# A nanobody against Ppd6

The starting design is a 126-residue nanobody modelled against the bacterial protein Ppd6. Residues are numbered sequentially along each chain, without an antibody numbering scheme.

Target sequence: MDLTDQRVVFTGTLQQMTRTQAIGLVHSLNGHCQSSVTSKTNFLVCGQYSKSLFDDSLYTKKEQTARDLIALGHEITILSEVEFYALISQQLKEWQRYL

Starting nanobody: QVQLQESGGGLVQAGGSLRLSCAASGGTLSRALAAWFRQAPGKAREFAAGIRPFTDATDYEDSVKGRFTISRDNAKNTMYLQMNSLKPEDTAVYYCAAVRITAGVKLPEPEKYSYWGKGTQVTVSS

Predicted starting complex, target first:
């Protein structure tokens, strides 16, 4: 289980890195980034988003789209920033083992 | 759609052990938040143990801590519940459950799980 050939979408703001850095990281691990959620998306990574009094949305548009597709039976996983780093850490450990 | 099938239930003497299995088909369990819930006769379904994807962080109901161990075999697309030092109070139907929406979801929240098995009976005699 790793990011190889996986399609990744980001939503919200990551705490530890920029969007550009996160995209580069996914590419370095042989994954692919998308700008929008589709039925072929494998992962949606959720960072922080505004929770002001003027933001009535429970979810970002990307997250709502992913939730709708999961309800239709598509294999999309919605994960936190922490879980994204755990997946990367596991993949790097596997790479070490093959050397 | 993901289908979950429990196995390994049965009758066991108090102090004994059982290992429950939850095999998944039609979807990958390793990318899911997964849990075991149980329902004793006349009671509501309650959380027993859960495991998060990727971090492998686990949580257990207080009454089973130290006796039950949840684990996952990604190659077999199967989740396990090892139940040791069984007590008559552990008698219940045990259900496996899973969900692919893991961000912002806590393990003991049954309403958050999308997929459920049909359950397996565990009976612990004195």
């Amino acid at each position: 289980m790793d990011l190889t050939d996986q399609r990744v979408v980001f939503t919200g703001t990551l705490q530890q890195m920029t969007r550009t850095q996160a995209i580069g990281l996914v590419h370095s691990l042989n994954g692919h980034c998308q700008s929008s959620v589709t039925s072929k998306t494998n992962f949606l990574v959720c960072g922080q988003y505004s929770k002001s009094l003027f933001d009535d949305s429970l979810y970002t548009k990307k997250e709502q789209t992913a939730r709708d597709l999961i309800a239709l039976g598509h294999e999309i996983t919605i994960l936190s920033e922490v879980e994204f780093y755990a997946l990367i850490s596991q993949q790097l450990k596997e790479w070490q083992r093959y050397l | 759609q993901v289908q979950l099938q429990e196995s390994g239930g049965g009758l066991v003497q108090a102090g004994g052990s059982l290992r429950l299995s939850c095999a998944a088909s039609g979807g990958t369990l390793s990318r899911a938040l997964a849990a075991w819930f149980r329902q004793a006769p006349g009671k509501a379904r309650e959380f027993a143990a859960g495991i998060r994807p990727f971090t492998d962080a686990t949580d257990y109901e207080d009454s089973v801590k130290g006796r039950f161990t949840i684990s996952r075999d990604n190659a077999k697309n199967t989740m396990y519940l090892q139940m040791n030092s069984l007590k008559p109070e552990d008698t219940a139907v045990y259900y496996c459950a899973a969900v692919r929406i893991t961000a912002g979801v806590k393990l003991p929240e049954p309403e958050k799980y999308s997929y459920w098995g049909k359950g397996t009976q565990v009976t612990v005699s004195s």

CDR3 lies along a target strand, where the backbones of binder residues R100, T102 and A103 hydrogen-bond to target I78. CDR2 meets the helix carrying target E83 and L87, while CDR1 reaches target M1, Q6 and F43. All structures and effects described here are computed predictions of the interface, not measurements.

## The CDR loops around target F43 and E83

Trial 1 makes F54V in CDR2. The binder's phenylalanine rests against target M1, T77, L79, E83 and L87, with a backbone hydrogen bond to Q90. The predicted effect is strongly negative, and no reliable binding pose emerges. Valine is probably too short to cover this largely hydrophobic patch.

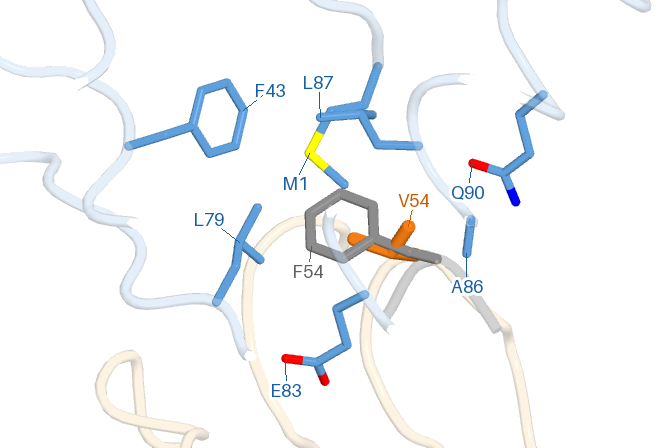
F54V beside target M1, F43, L79 and L87, with the old side chain gray, the new one orange and target residues blue. Here and below, any dashes link polar atoms that lie close in one sampled model; the text counts only contacts that most of the models share.

Trial 2 combines R31N and R100Y. Binder R31 touches target M1 and F43 and hydrogen-bonds to Q6, while R100 has a salt bridge to E75 and a hydrogen bond to T77. The pair outperforms the start in silico by a wide margin and is carried forward. N31 trades Q6 for contact with T77, and Y100 keeps only the backbone bond to I78. The lost salt bridge seems dispensable, but the contacts do not explain the gain, and this trial cannot divide the credit.

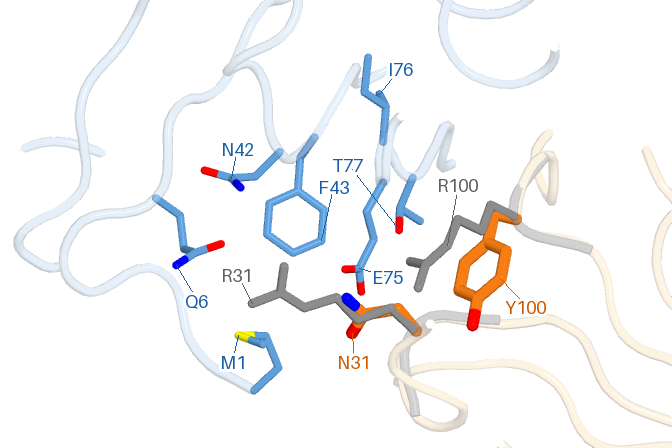
R31N and R100Y near target M1, Q6, F43, E75 and T77.

Trial 3 tries N31W, replacing the asparagine that touches target M1, F43 and T77. It scores below the best design so far. Tryptophan keeps M1 and F43 but loses T77, perhaps because its bulky ring fits less well beside the strand.

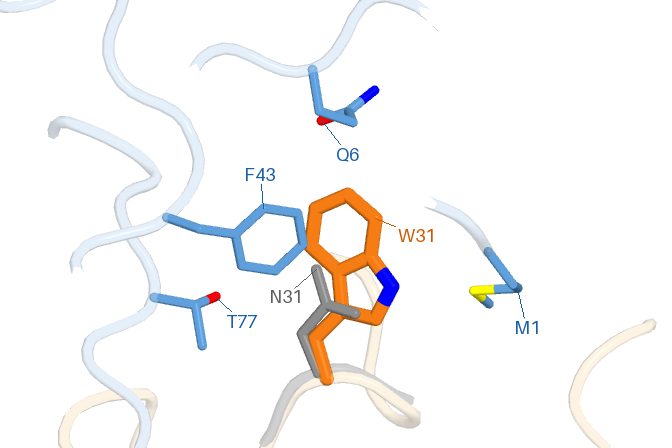
N31W with target M1, Q6, F43 and T77.

Trial 4 introduces F54L, where the ring now contacts target L79, E83, A86 and L87. Computed binding goes down sharply, and the nanobody cannot be placed with confidence. Leucine is greasy and longer than valine, so the patch may need the broad, flat face of a ring.

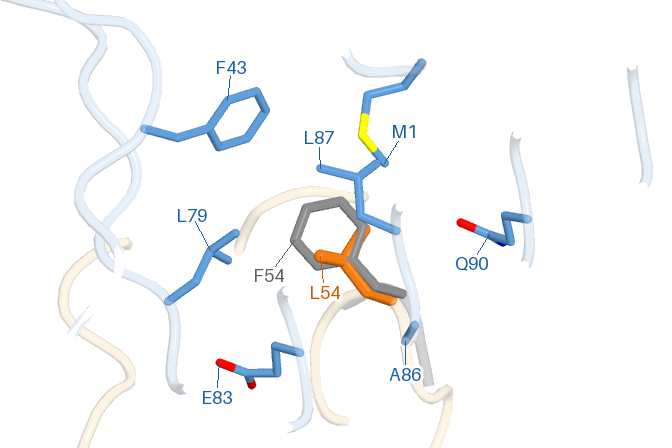
F54L among target L79, E83, A86 and L87.

In trial 5, R52Y replaces the binder arginine that forms a salt bridge with target E83. The variant is predicted to bind far worse and has no dependable pose. Tyrosine cannot offer the acidic side chain a positive charge, which is the likely cost.

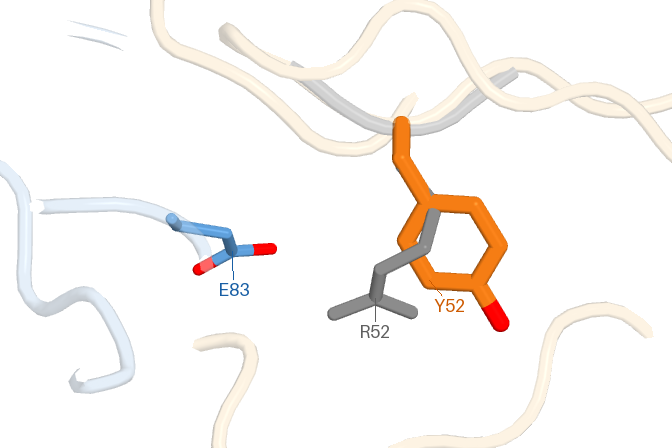
R52Y laid onto the earlier design's pose, with target E83.

Trial 6 puts an acid, N31E, at the position touching target M1, F43 and T77. It underperforms badly in silico, leaving the binding mode uncertain. A negative charge may be unwelcome against these nonpolar side chains and near target E75.

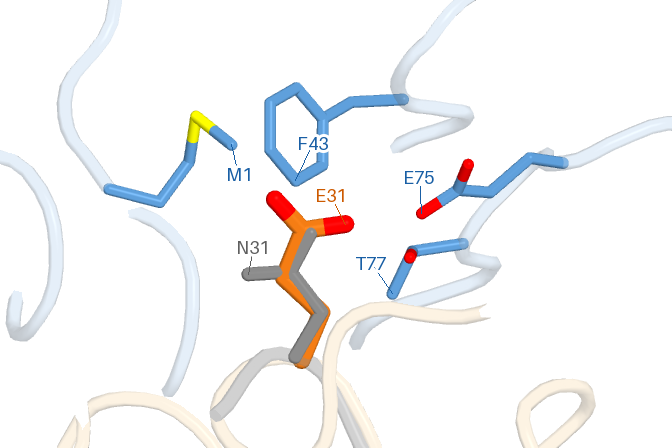
N31E laid onto the earlier design's pose, near target M1, F43, E75 and T77.

## The I78 strand and the adjoining helix

Trial 7 makes T102S in CDR3. The threonine hydrogen-bonds to the backbone of target I78 and to E83. The predicted effect is positive, and this becomes the best design so far. Serine preserves those bonds. Binder P53 now meets target E83, F54 reaches F43 and T55 reaches V82, although N31 loses F43. Dropping the methyl group may let CDR2 settle closer to the helix.

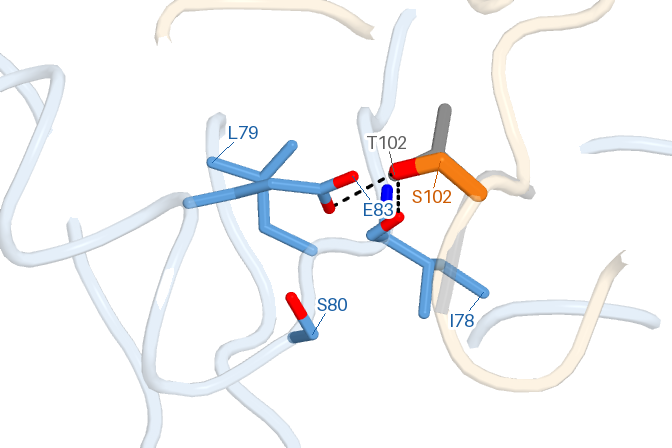
T102S beside target I78, L79, S80 and E83.

Trial 8 pairs P53L with F54R. The proline touches target E83, and the phenylalanine touches F43, L79, A86 and L87. This variant scores far below the best design so far and yields no trustworthy pose. A charge on the hydrophobic patch could be responsible, as could a loop loosened by losing proline.

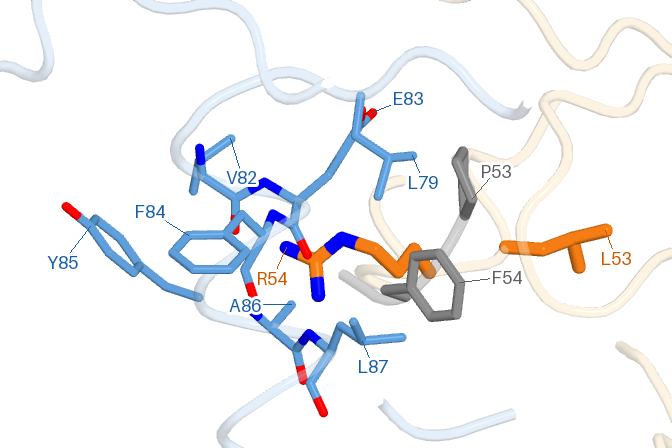
P53L and F54R laid onto the earlier design's pose, near target L79, E83, A86 and L87.

Trial 9 changes the same helix-facing residues with P53K and F54H. Computed binding drops steeply, again without a credible pose. Although lysine could in principle pair with target E83, histidine is smaller and more polar than phenylalanine and may suit the patch poorly. The two effects cannot be separated.

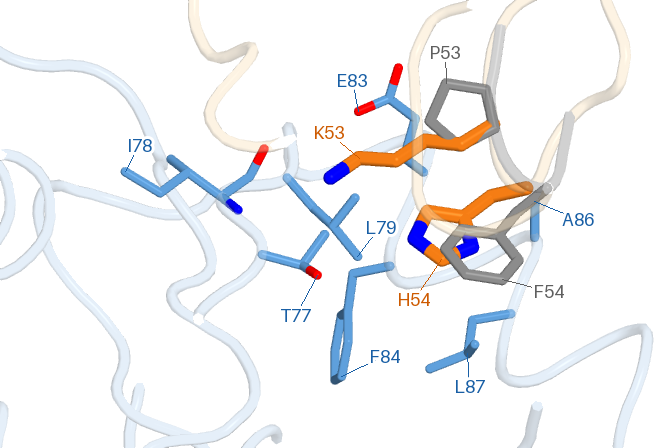
P53K and F54H laid onto the earlier design's pose, near target L79, E83 and L87.

Trial 10 combines F54L and S102L, altering both the ring on the hydrophobic patch and the serine bonded to target I78 and E83. The predicted effect is strongly negative. L54 touches only M1, E83 and L87. L102 leans on T77, L79 and E83 and keeps its backbone bond, but has no hydroxyl for the others. Binder P53 and T55 lose their helix contacts, while T28 gains a backbone bond to target E75. F54L is already damaging alone, so the share due to S102L is unclear.

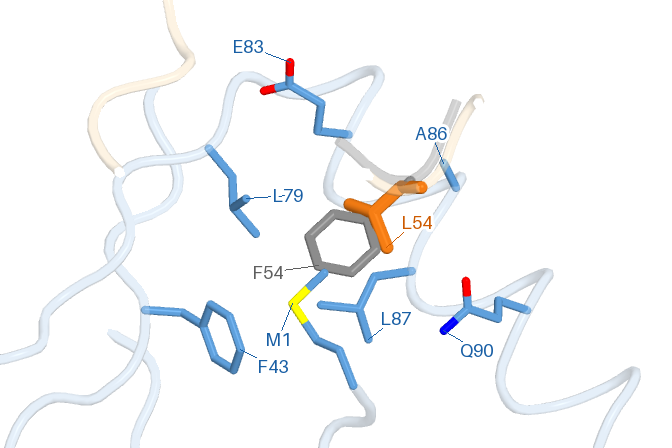
F54L with target M1, L79, E83 and L87.

Trial 11 tests I101Q, where the binder's isoleucine nestles against target R67, I70 and I78. It is predicted to bind much worse, and no convincing pose is found. A polar amide is probably a poor substitute between the target's isoleucines.

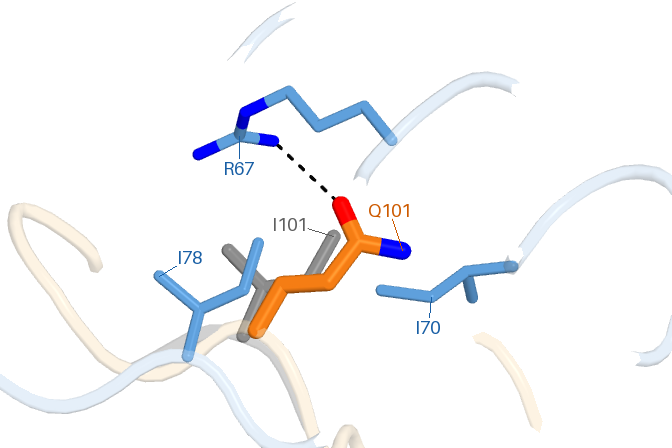
I101Q facing target R67, I70 and I78.

## CDR1 and CDR3 near target I70 and E75

Trial 12 restores the original arginine with N31R, at a point when the asparagine touches only target M1. Computed binding is essentially unchanged, and N31 stays. Arginine regains F43 and the hydrogen bond to Q6, while binder S102 loses its side-chain bond to I78. The tie suggests that R100Y supplies much of the gain in trial 2, though that mutation is never tested alone.

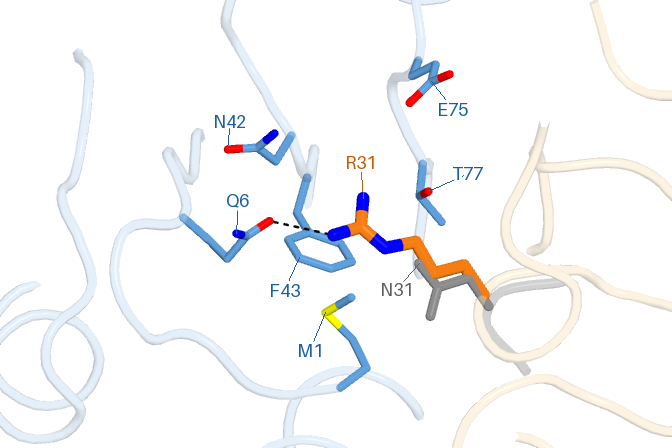
N31R near target M1, Q6 and F43.

Trial 13 makes G27H at a CDR1 glycine with no steady target contact. It scores above the best design so far and is kept. Histidine rests against target E75, and binder N31 recovers F43 and T77, now with a hydrogen bond to T77. The new side chain likely extends the interface, and replacing a flexible glycine may also steady the loop.

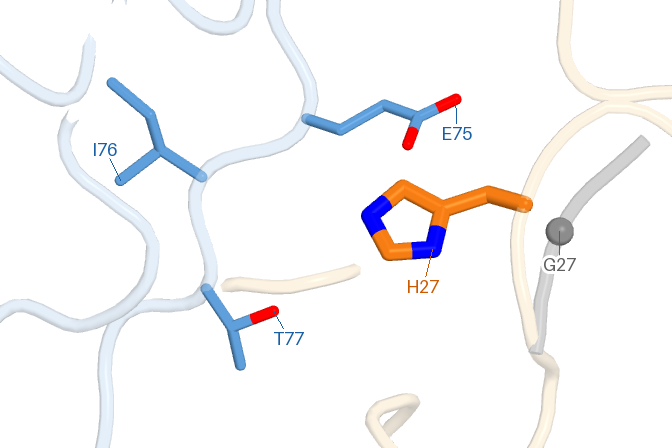
G27H beside target E75, I76 and T77.

Trial 14 joins H27N with I101L, changing the binder's contacts with target E75 and with R67, I70 and I78. The pair underperforms heavily in silico, and its placement is unreliable. Asparagine may cover E75 less well, or leucine's different branching may fit the hydrophobic site poorly. Neither mutation is isolated.

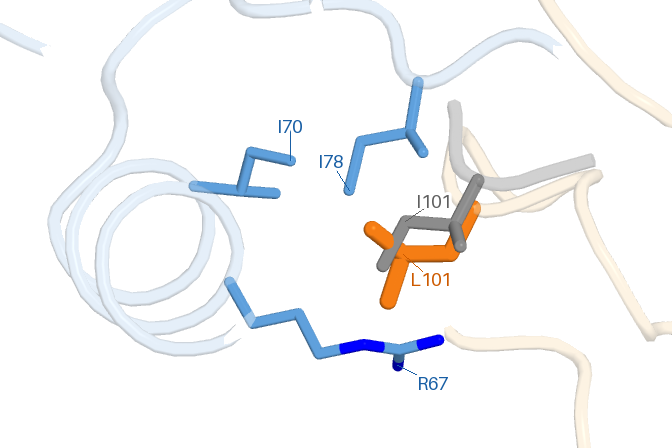
I101L with target R67, I70 and I78.

Trial 15 makes I101V, trimming a carbon from the side chain that touches target R67, I70 and I78. Computed binding goes down. Valine retains only I78, suggesting that isoleucine's full length is needed to reach the helix bearing R67 and I70.

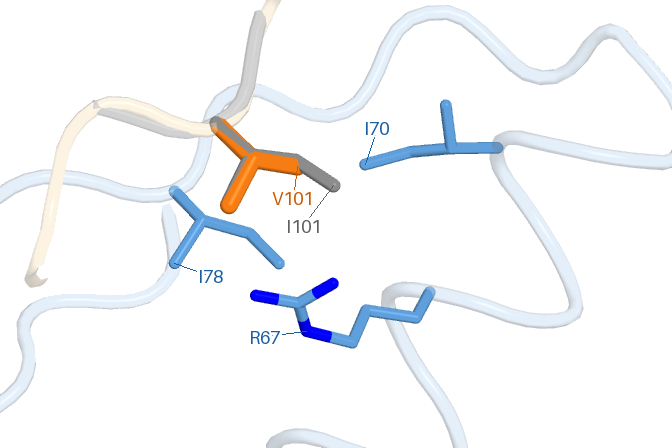
I101V against target R67, I70 and I78.

Trial 16 combines N31R and I101V. The asparagine now touches target F43 and hydrogen-bonds to T77, while the isoleucine spans R67, I70 and I78. This design is predicted to bind far worse, a larger drop than with I101V alone. V101 again reaches only I78, R31 exchanges T77 for M1 and Q6, and binder T28 gains a backbone bond to target E75. Arginine may cost more here than in trial 12 because N31 now has a T77 bond to lose.

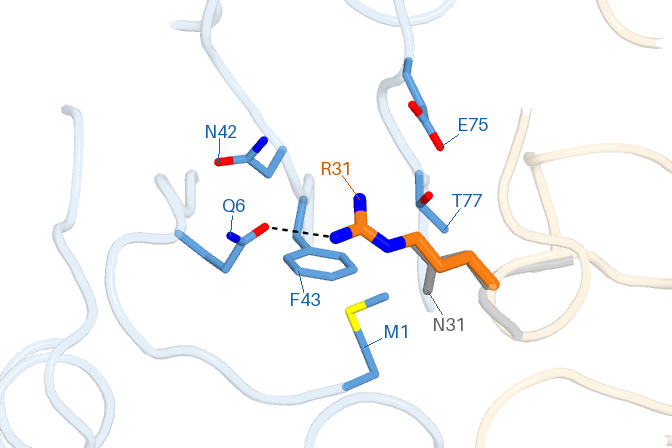
N31R among target M1, Q6, F43 and T77.

## The whole interface

The best design overall comes from trial 13 and carries G27H, R31N, R100Y and T102S. It is predicted to bind far better than the start, with a confidently modelled interface.

Final nanobody: QVQLQESGGGLVQAGGSLRLSCAASGHTLSNALAAWFRQAPGKAREFAAGIRPFTDATDYEDSVKGRFTISRDNAKNTMYLQMNSLKPEDTAVYYCAAVYISAGVKLPEPEKYSYWGKGTQVTVSS

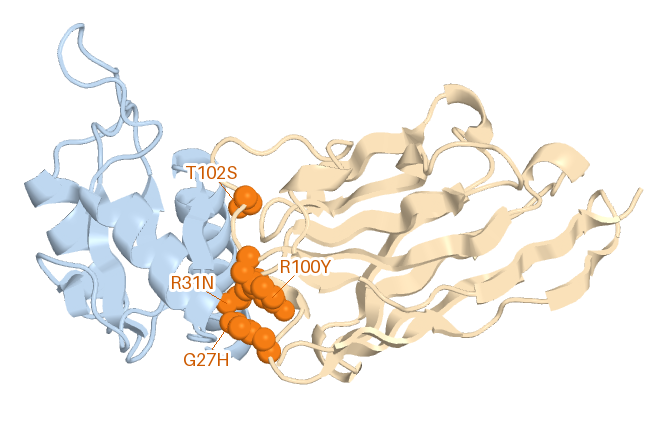
The final complex, with the target pale blue, the binder pale orange and side chains that differ from the start as orange spheres.

The predictions favor a binder that pairs its CDR3 backbone with target I78 and anchors a hydrophobic side chain on either side. Binder position 54 suits phenylalanine, covering target M1, F43, L79, A86 and L87, and position 101 suits isoleucine, reaching R67, I70 and I78. Target E83 is best met by arginine at 52 and a small hydroxyl-bearing serine at 102. At the edge, the models favor histidine at 27 against target E75 and a compact, neutral asparagine at 31 against F43 and T77, alongside tyrosine at 100, which needs no salt bridge to E75.

The predictions argue against smaller or polar residues at 54 and 101, losing the positive charge at 52, and placing glutamate or tryptophan at 31. Proline at 53 is the cautious choice, since it is only ever replaced together with F54.